# A minibinder for the N-terminal domain of a phage integrase

The binder covers a stretch of helices and loops on the N-terminal SAM-like domain of a bacterial phage integrase. This surface mixes positively charged lysines with aromatic rings, aliphatic side chains and exposed backbone.

Target sequence: MTPASDANFKHNYQTHLKHLRLKGLQPKTIDAYARAIRRVGAYFDYRIDDLSDAQLTDYFTSVLNEQSWSTIKQDLYGLKFYYTHVLRKPWTNTNLIKLRIPTHRDRSFQTIVTSHSDAS

Starting binder, 87 residues: GIKEKILNLLKEFLENVEAKSDDDLVDKVEDKIYDIMFKYRLSDEAIELGHLALNGTYRVADKYKGKVSVDELTKKILAQIKKEINQ

In silico complex, binder last:
Amino acid sequence: MTPASDANFKHNYQTHLKHLRLKGLQPKTIDAYARAIRRVGAYFDYRIDDLSDAQLTDYFTSVLNEQSWSTIKQDLYGLKFYYTHVLRKPWTNTNLIKLRIPTHRDRSFQTIVTSHSDAS
Amino acid sequence: GIKEKILNLLKEFLENVEAKSDDDLVDKVEDKIYDIMFKYRLSDEAIELGHLALNGTYRVADKYKGKVSVDELTKKILAQIKKEINQ
């Protein structure tokens, strides 16, 4: 992590916590979305403010292999909250719309891999 | 619309949930709410309704865990979710 990247992440993370509280979310949801930003941060060397569709696809493909489906959903909505409220950027990444809720019948990664970055 | 769909999904889930304890109940409700948010992830309204449902769940859990039966806790969770969403 570069010094500038570390300082920016620490500031934005504290801002994230403030907005989670101001939203009126309960402590357990605040903790889940705080942890989500720390996990995503660690994956991208704390440079998360301009993630591309390809980077997001790579992250979520990695998480599907290593984490519970609950964690994946928390990361998704924690990151959506961060972009919406801290960065004030639209969360319009359509490549993630093809993620599927895992069931006993539907645990394939292929929908994520085959649909990312391939915009018309 | 989406509000009624989400409330109906949660009502049906809570009417049929089998939980071994207060903590098991809360975990199952939490998982269901996140599943619903994921199902409707293209809808900002659905995501916000999911957050309201989580708030209702945790407020009831914080207040009543260990003080009422699992069945009564389930009913209180549904009532609180309806209150949060309809405000």

The structures and outcomes described here all come from computation, and none has been measured. Each variant carries mutations in the incumbent, the best binder design so far.

## The helical face and its connecting loop

What happens when p.Arg41Val, p.His51Asn and p.Tyr58Trp come together? The binder's loop residue Arg41 grazes target Tyr77, Leu96 and Ile97. On binder helix 3, His51 rests against target Leu25 and Tyr33, hydrogen bonding to the latter, while Tyr58 lies against target Gln26 and Lys28.

The combination is predicted to weaken binding. No reliable bound structure emerges, and the mutations cannot be judged separately.

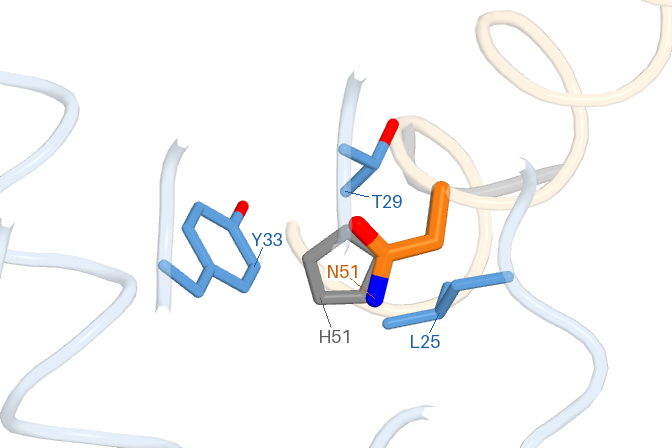
The p.His51Asn site, overlaid on the incumbent's pose, with the old side chain gray, the new one orange, and target Leu25, Thr29 and Tyr33 blue. In every panel, a dashed line is a polar contact in that particular model; a bond that most other predictions lack is treated as absent in the text.

How do p.Arg41Phe, p.Asp44Asn and p.Leu54Ile fare? Alongside the light contacts of binder Arg41, helix 3 offers Asp44, in a salt bridge with target Lys80, and Leu54, which brushes target Thr29.

Predicted affinity falls, and the binder's placement becomes uncertain. Removing the salt bridge's negative charge may contribute, but that change is not isolated.

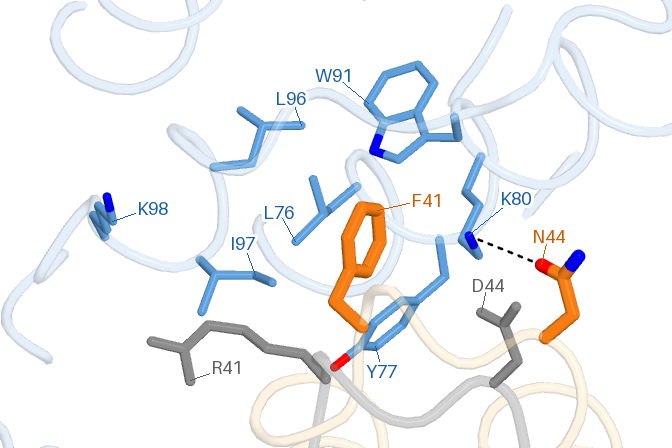
Mutations p.Arg41Phe and p.Asp44Asn, with target Tyr77, Lys80, Leu96 and Ile97.

What does p.His51Phe do alone, at the site that meets target Leu25 and hydrogen bonds to target Tyr33?

It is predicted to be deleterious, leaving no dependable pose. Phenylalanine keeps a ring but lacks histidine's nitrogens, so the hydrogen bond or the smaller ring's fit probably matters.

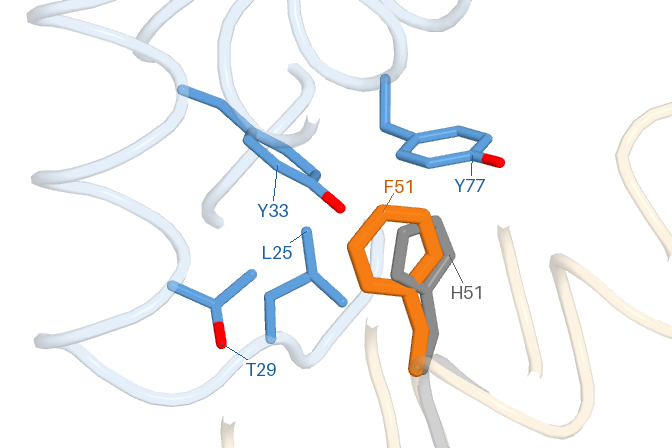
Mutation p.His51Phe, overlaid on the incumbent's pose, with target Leu25, Thr29 and Tyr33.

On binder helix 2, Met37 lies against target Tyr77 and shares a backbone hydrogen bond with it. What follows from p.Met37Val?

Binding is predicted to weaken, and no clear complex results. Valine is shorter and branches close to the backbone, so it may both reach the ring poorly and suit the helix less well.

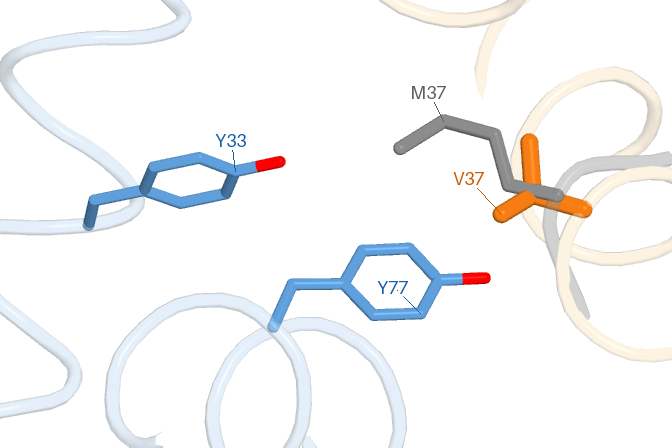
Mutation p.Met37Val, with target Tyr33 and Tyr77.

What is the joint effect of p.Glu30Trp, p.Phe38Leu and p.Asp62Leu? Binder Glu30 forms a salt bridge with target Lys28, and binder Asp62 skims target Gln26. Binder Phe38 nestles among target Trp69, Leu76, Leu99 and Ile101, with a backbone hydrogen bond to target Tyr77.

The set is predicted to be damaging and gives no trustworthy pose. Leucine may underfill the hydrophobic patch, although the loss of either acid could also matter.

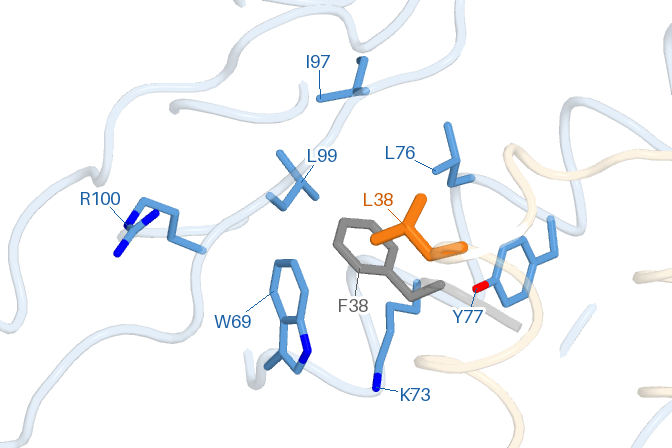
Mutation p.Phe38Leu, with target Trp69, Leu76, Tyr77 and Leu99.

Binder Asn55, on helix 3, hydrogen bonds to the backbone of target Gly24 and Gln26 and leans on the latter residue. How does p.Asn55Ser compare?

Predicted affinity drops, with no settled pose. Serine is also polar, but is probably too short to replace an amide that can donate and accept hydrogen bonds across this loop.

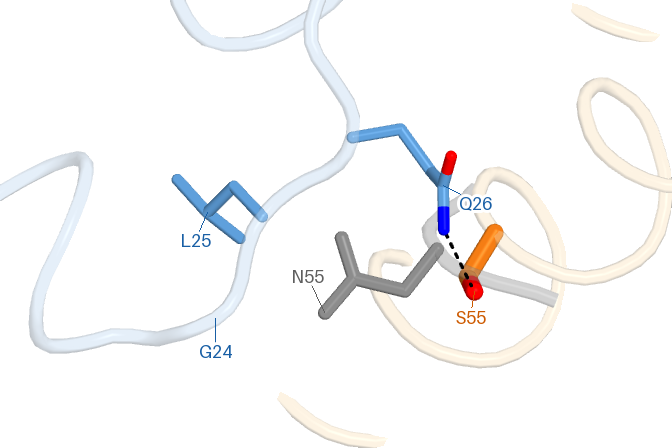
Mutation p.Asn55Ser, with target Gly24, Leu25 and Gln26.

## Helix 2 and the target's lysines

What comes of p.Asp35Trp, which replaces the binder's salt-bridge partner for target Lys73?

The mutation is predicted to be neutral and is not kept. The binder shifts, and the tryptophan only brushes the lysine, suggesting that this salt bridge is dispensable.

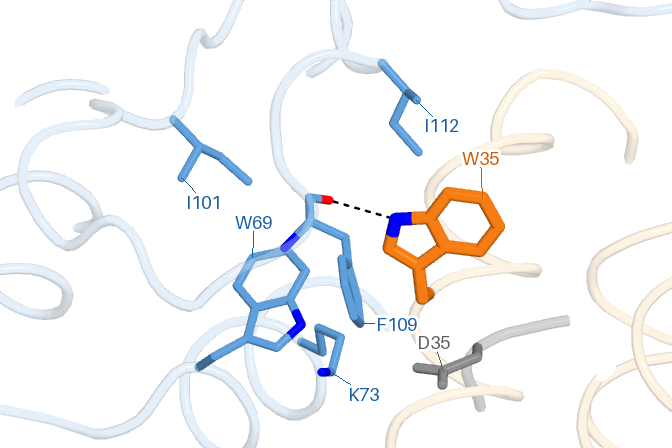
Mutation p.Asp35Trp, with target Trp69, Lys73 and Ile101.

How does the binder respond to p.Tyr34Phe, p.Arg41Pro and p.Asn55Leu? Its Tyr34 rests on target Lys73, its Arg41 grazes the patch around target Ile97, and its Asn55 bonds to the backbone of target Gly24 and Gln26.

Together they are predicted to be deleterious, and the complex is poorly defined. Leucine cannot make the amide's hydrogen bonds and proline restricts the loop, but any of the mutations could be responsible.

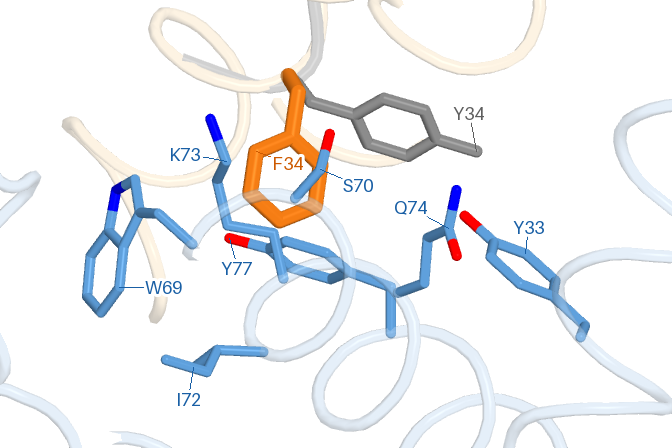
Mutation p.Tyr34Phe from the combined variant, overlaid on the incumbent's pose, with target Tyr33, Lys73 and Tyr77.

What if p.Glu30Tyr replaces the acid that pairs with target Lys28?

This is predicted to weaken binding, and no reliable pose is found. The lost charge pairing or the added aromatic bulk could explain it.

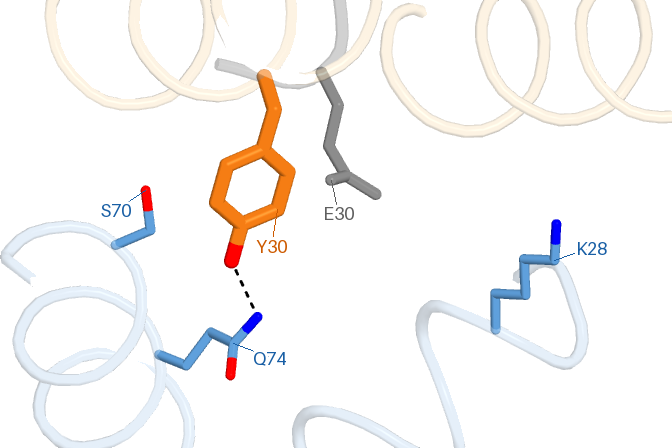
Mutation p.Glu30Tyr, with target Lys28, Ser70 and Gln74.

Taken alone, what does p.Tyr34Phe do where the binder's ring lies against target Lys73?

Predicted affinity falls, and the binder cannot be placed with confidence. Only a hydroxyl is removed, so that group appears useful, though the packing contact does not explain why.

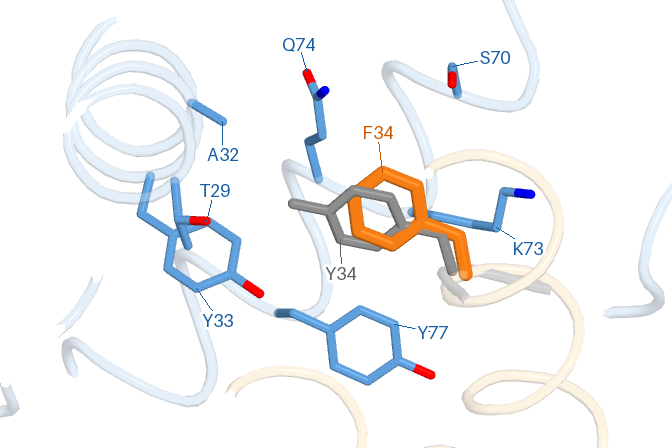
Mutation p.Tyr34Phe, overlaid on the incumbent's pose, with target Tyr33, Lys73, Gln74 and Tyr77.

Where do p.Asp35Ile, p.Met37Tyr and p.Leu42Met lead? Binder Asp35 pairs with target Lys73, binder Met37 engages target Tyr77, and the binder's loop residue Leu42 just reaches target Ile97.

The variant is predicted to be damaging and lacks a dependable pose. A rigid ring may fit poorly in place of flexible methionine, but the accompanying mutations leave this open.

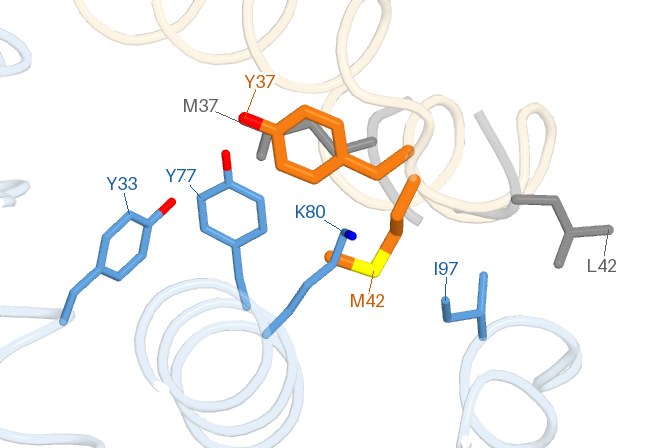
Mutations p.Met37Tyr and p.Leu42Met, with target Tyr33, Tyr77, Lys80 and Ile97.

## The binder loop and its flanking helices

Binder Arg41 makes only glancing contact with target Tyr77, Leu96 and Ile97. What does p.Arg41Gln change?

Predicted affinity rises sharply, and this variant replaces the starting design as the incumbent. Glutamine settles against target Ile97. A shorter, uncharged side chain plausibly suits this spot better than a positive one, since target Lys80 is nearby.

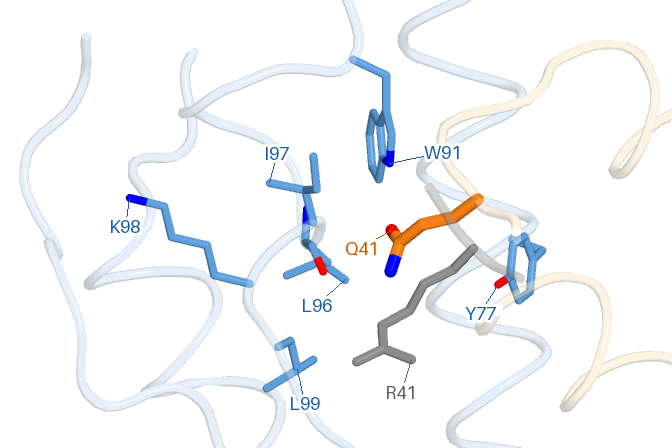
Mutation p.Arg41Gln, with target Tyr77, Leu96 and Ile97.

With binder Gln41 in place, what is the effect of p.Asp35Ser at the salt bridge to target Lys73?

It is predicted to be tolerated, with no clear gain, so the incumbent stays. Serine lightly touches target Trp69, and binder Phe38 loses a contact with target Arg100. As with tryptophan, giving up this salt bridge seems to cost little.

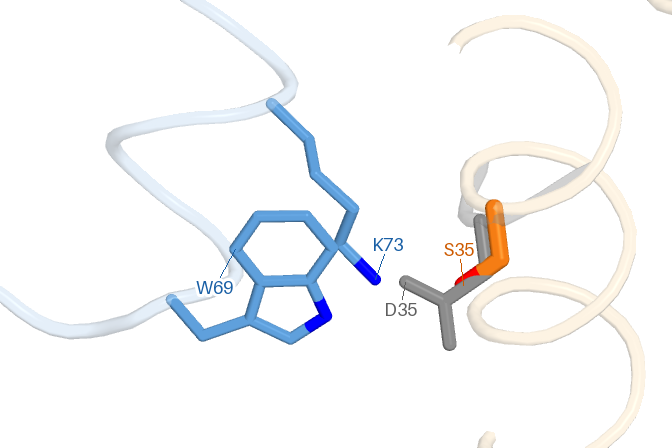
Mutation p.Asp35Ser, with target Trp69 and Lys73.

What results from p.Tyr34Lys, p.Leu42Asp and p.Tyr58Asp? In the incumbent, Tyr34 lies against target Lys73 and Gln74, Leu42 against target Ile97, and Tyr58 against target Gln26 and Lys28.

The set is predicted to be severely deleterious. The binder adopts a different pose, where its Lys34 contacts target Ile101, hydrogen bonds to that residue's backbone and forms a salt bridge with target Asp106. Neither new aspartate holds a steady contact. Replacing so much packing surface with charges probably undermines the original arrangement.

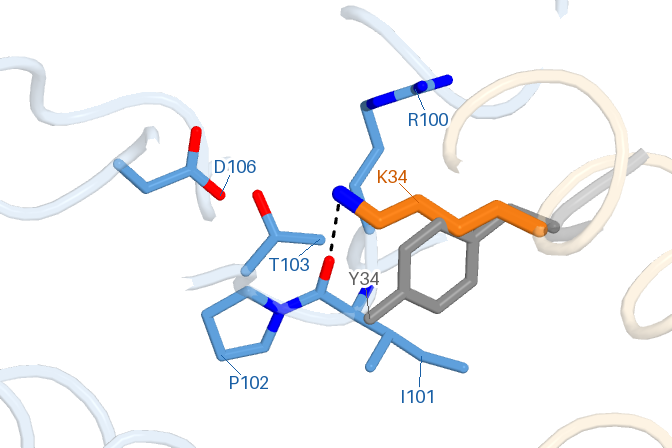
Mutation p.Tyr34Lys, with the old binder overlaid on the new pose beside target Ile101 and Asp106.

How does p.Gln41Asp fare, replacing the glutamine that rests on target Ile97?

It is predicted to strengthen binding and is carried forward. Aspartate only grazes target Tyr77, Lys80, Asn93 and Leu96, and binder Leu42 loses its packing against target Ile97. These contacts do not explain the gain, though attraction to the lysine-rich surface might.

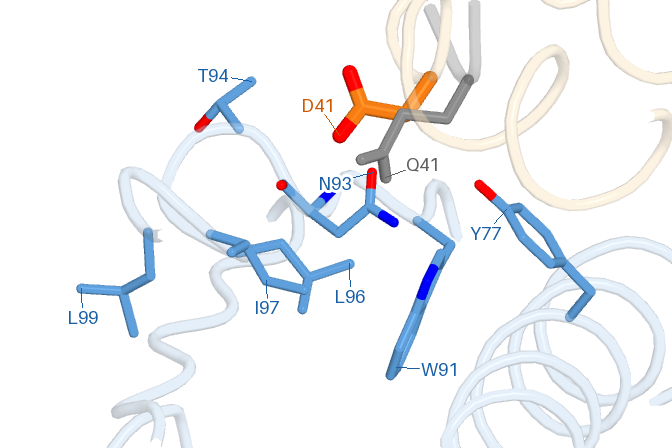
Mutation p.Gln41Asp, with target Tyr77, Asn93, Leu96 and Ile97.

What do p.Asp35Trp, p.Met37Glu and p.Leu54Tyr do together? The outgoing residues respectively pair with target Lys73, lie against target Tyr77 with a backbone hydrogen bond, and skim target Thr29.

Predicted affinity falls steeply, and no convincing pose remains. Because p.Asp35Trp alone is predicted to be neutral in the starting design, suspicion falls on the charge replacing methionine or the bulk replacing leucine.

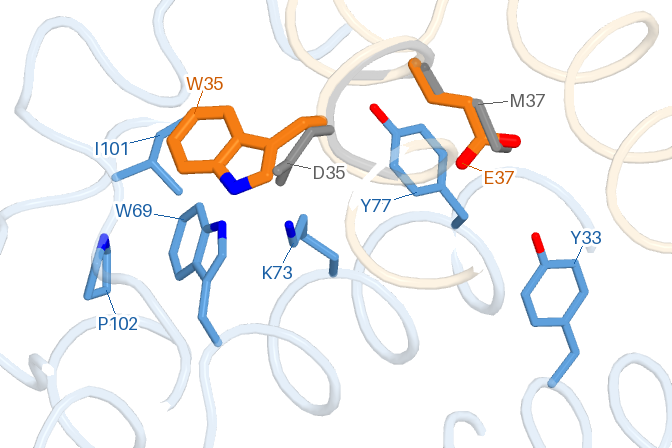
Mutations p.Asp35Trp and p.Met37Glu, overlaid on the incumbent's pose, with target Trp69, Lys73 and Tyr77.

Binder Asp41 sits loosely by target Tyr77, Lys80, Asn93 and Leu96. What happens with p.Asp41Val?

The mutation is predicted to be highly damaging. Valine packs against target Ile97, but binder Tyr34 loses its contact with target Gln74, and binder Met37 its backbone hydrogen bond to target Tyr77. Glutamine reaches the same isoleucine, so that contact alone seems insufficient; polarity and loop shape may matter more.

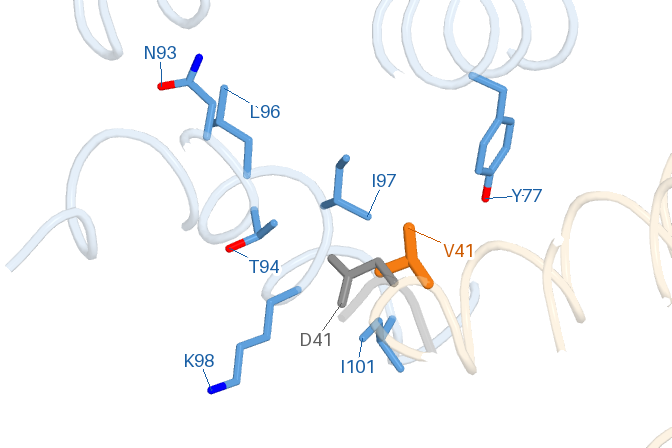
Mutation p.Asp41Val, with target Tyr77, Asn93, Leu96 and Ile97.

## Helix 3 and the target's lysines

What is the effect of p.Asp22Asn, p.Glu48Asp and p.Lys82Glu? Binder Glu48 forms a salt bridge with target Lys23, whereas binder Asp22 on helix 2 and Lys82 on helix 4 have no lasting target contact.

The combination is predicted to be neutral and is not retained. The pose shifts, the shorter acid keeps the salt bridge, and the other sites still make no steady contact. Either acid therefore seems able to serve this lysine.

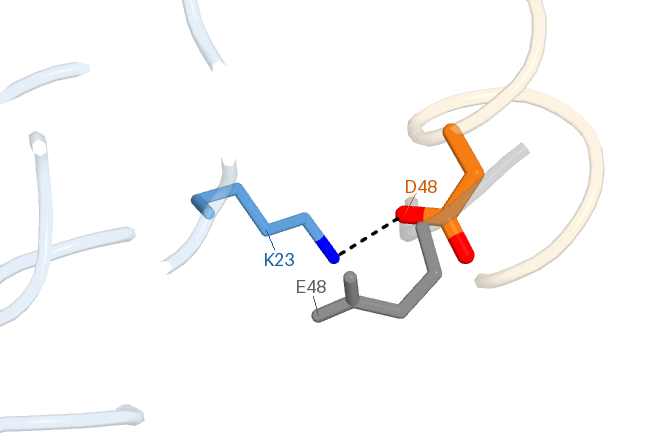
Mutation p.Glu48Asp, with target Lys23.

How do p.Glu30Pro, p.Asp41Gln and p.Ile47Asp compare with the incumbent? Binder Glu30 by now has no steady target contact, binder Asp41 keeps its light contacts around target Lys80, and binder Ile47 rests against target Tyr77 and Lys80.

The variant is predicted to be beneficial and becomes the incumbent. Binder Asp47 lies along target Lys80 and forms a salt bridge with it. Binder Gln41 makes a backbone hydrogen bond to that lysine and meets target Ile97, while the proline has no steady contact. Moving the negative charge from loop to helix may serve the lysine better, but no mutation can be credited alone.

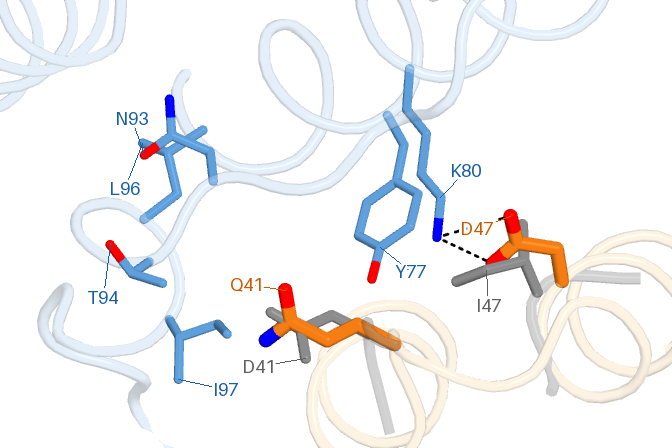
Mutations p.Asp41Gln and p.Ile47Asp, with target Tyr77, Lys80 and Ile97.

## The whole interface

This last variant is the best overall. It differs from the start by p.Glu30Pro, p.Arg41Gln and p.Ile47Asp, has a confidently modelled interface, and is predicted to bind far better.

Final binder: GIKEKILNLLKEFLENVEAKSDDDLVDKVPDKIYDIMFKYQLSDEADELGHLALNGTYRVADKYKGKVSVDELTKKILAQIKKEINQ

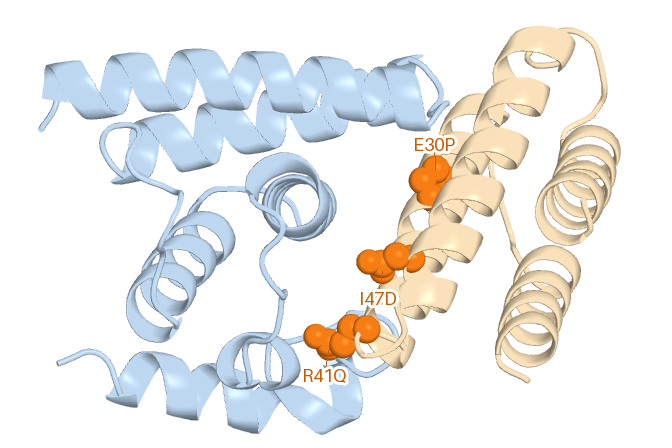
The final complex, with the target pale blue, the binder pale orange, and side chains that differ from the start as orange spheres.

On binder helix 2, the predictions favor keeping Tyr34 with its hydroxyl, flexible Met37 against target Tyr77, and Phe38 in the hydrophobic patch of target Leu76, Leu96, Ile97 and Ile101. On helix 3, they favor hydrogen-bonding side chains: His51 for target Tyr33, and Asn55 for the backbone of target Gly24 and Gln26. Binder Tyr58 adds aromatic packing, although it and Phe38 are never mutated alone.

Around target Lys80, the predictions favor glutamine or aspartate at binder position 41 and a nearby negative charge, which binder Asp47 supplies in the final design. An acid at binder position 48 complements target Lys23, while binder position 35 tolerates both serine and tryptophan. The predictions argue against arginine or valine at binder position 41, against removing the hydrogen-bonding groups of binder His51 and Asn55, and against broadly swapping the binder's packing residues for charged ones.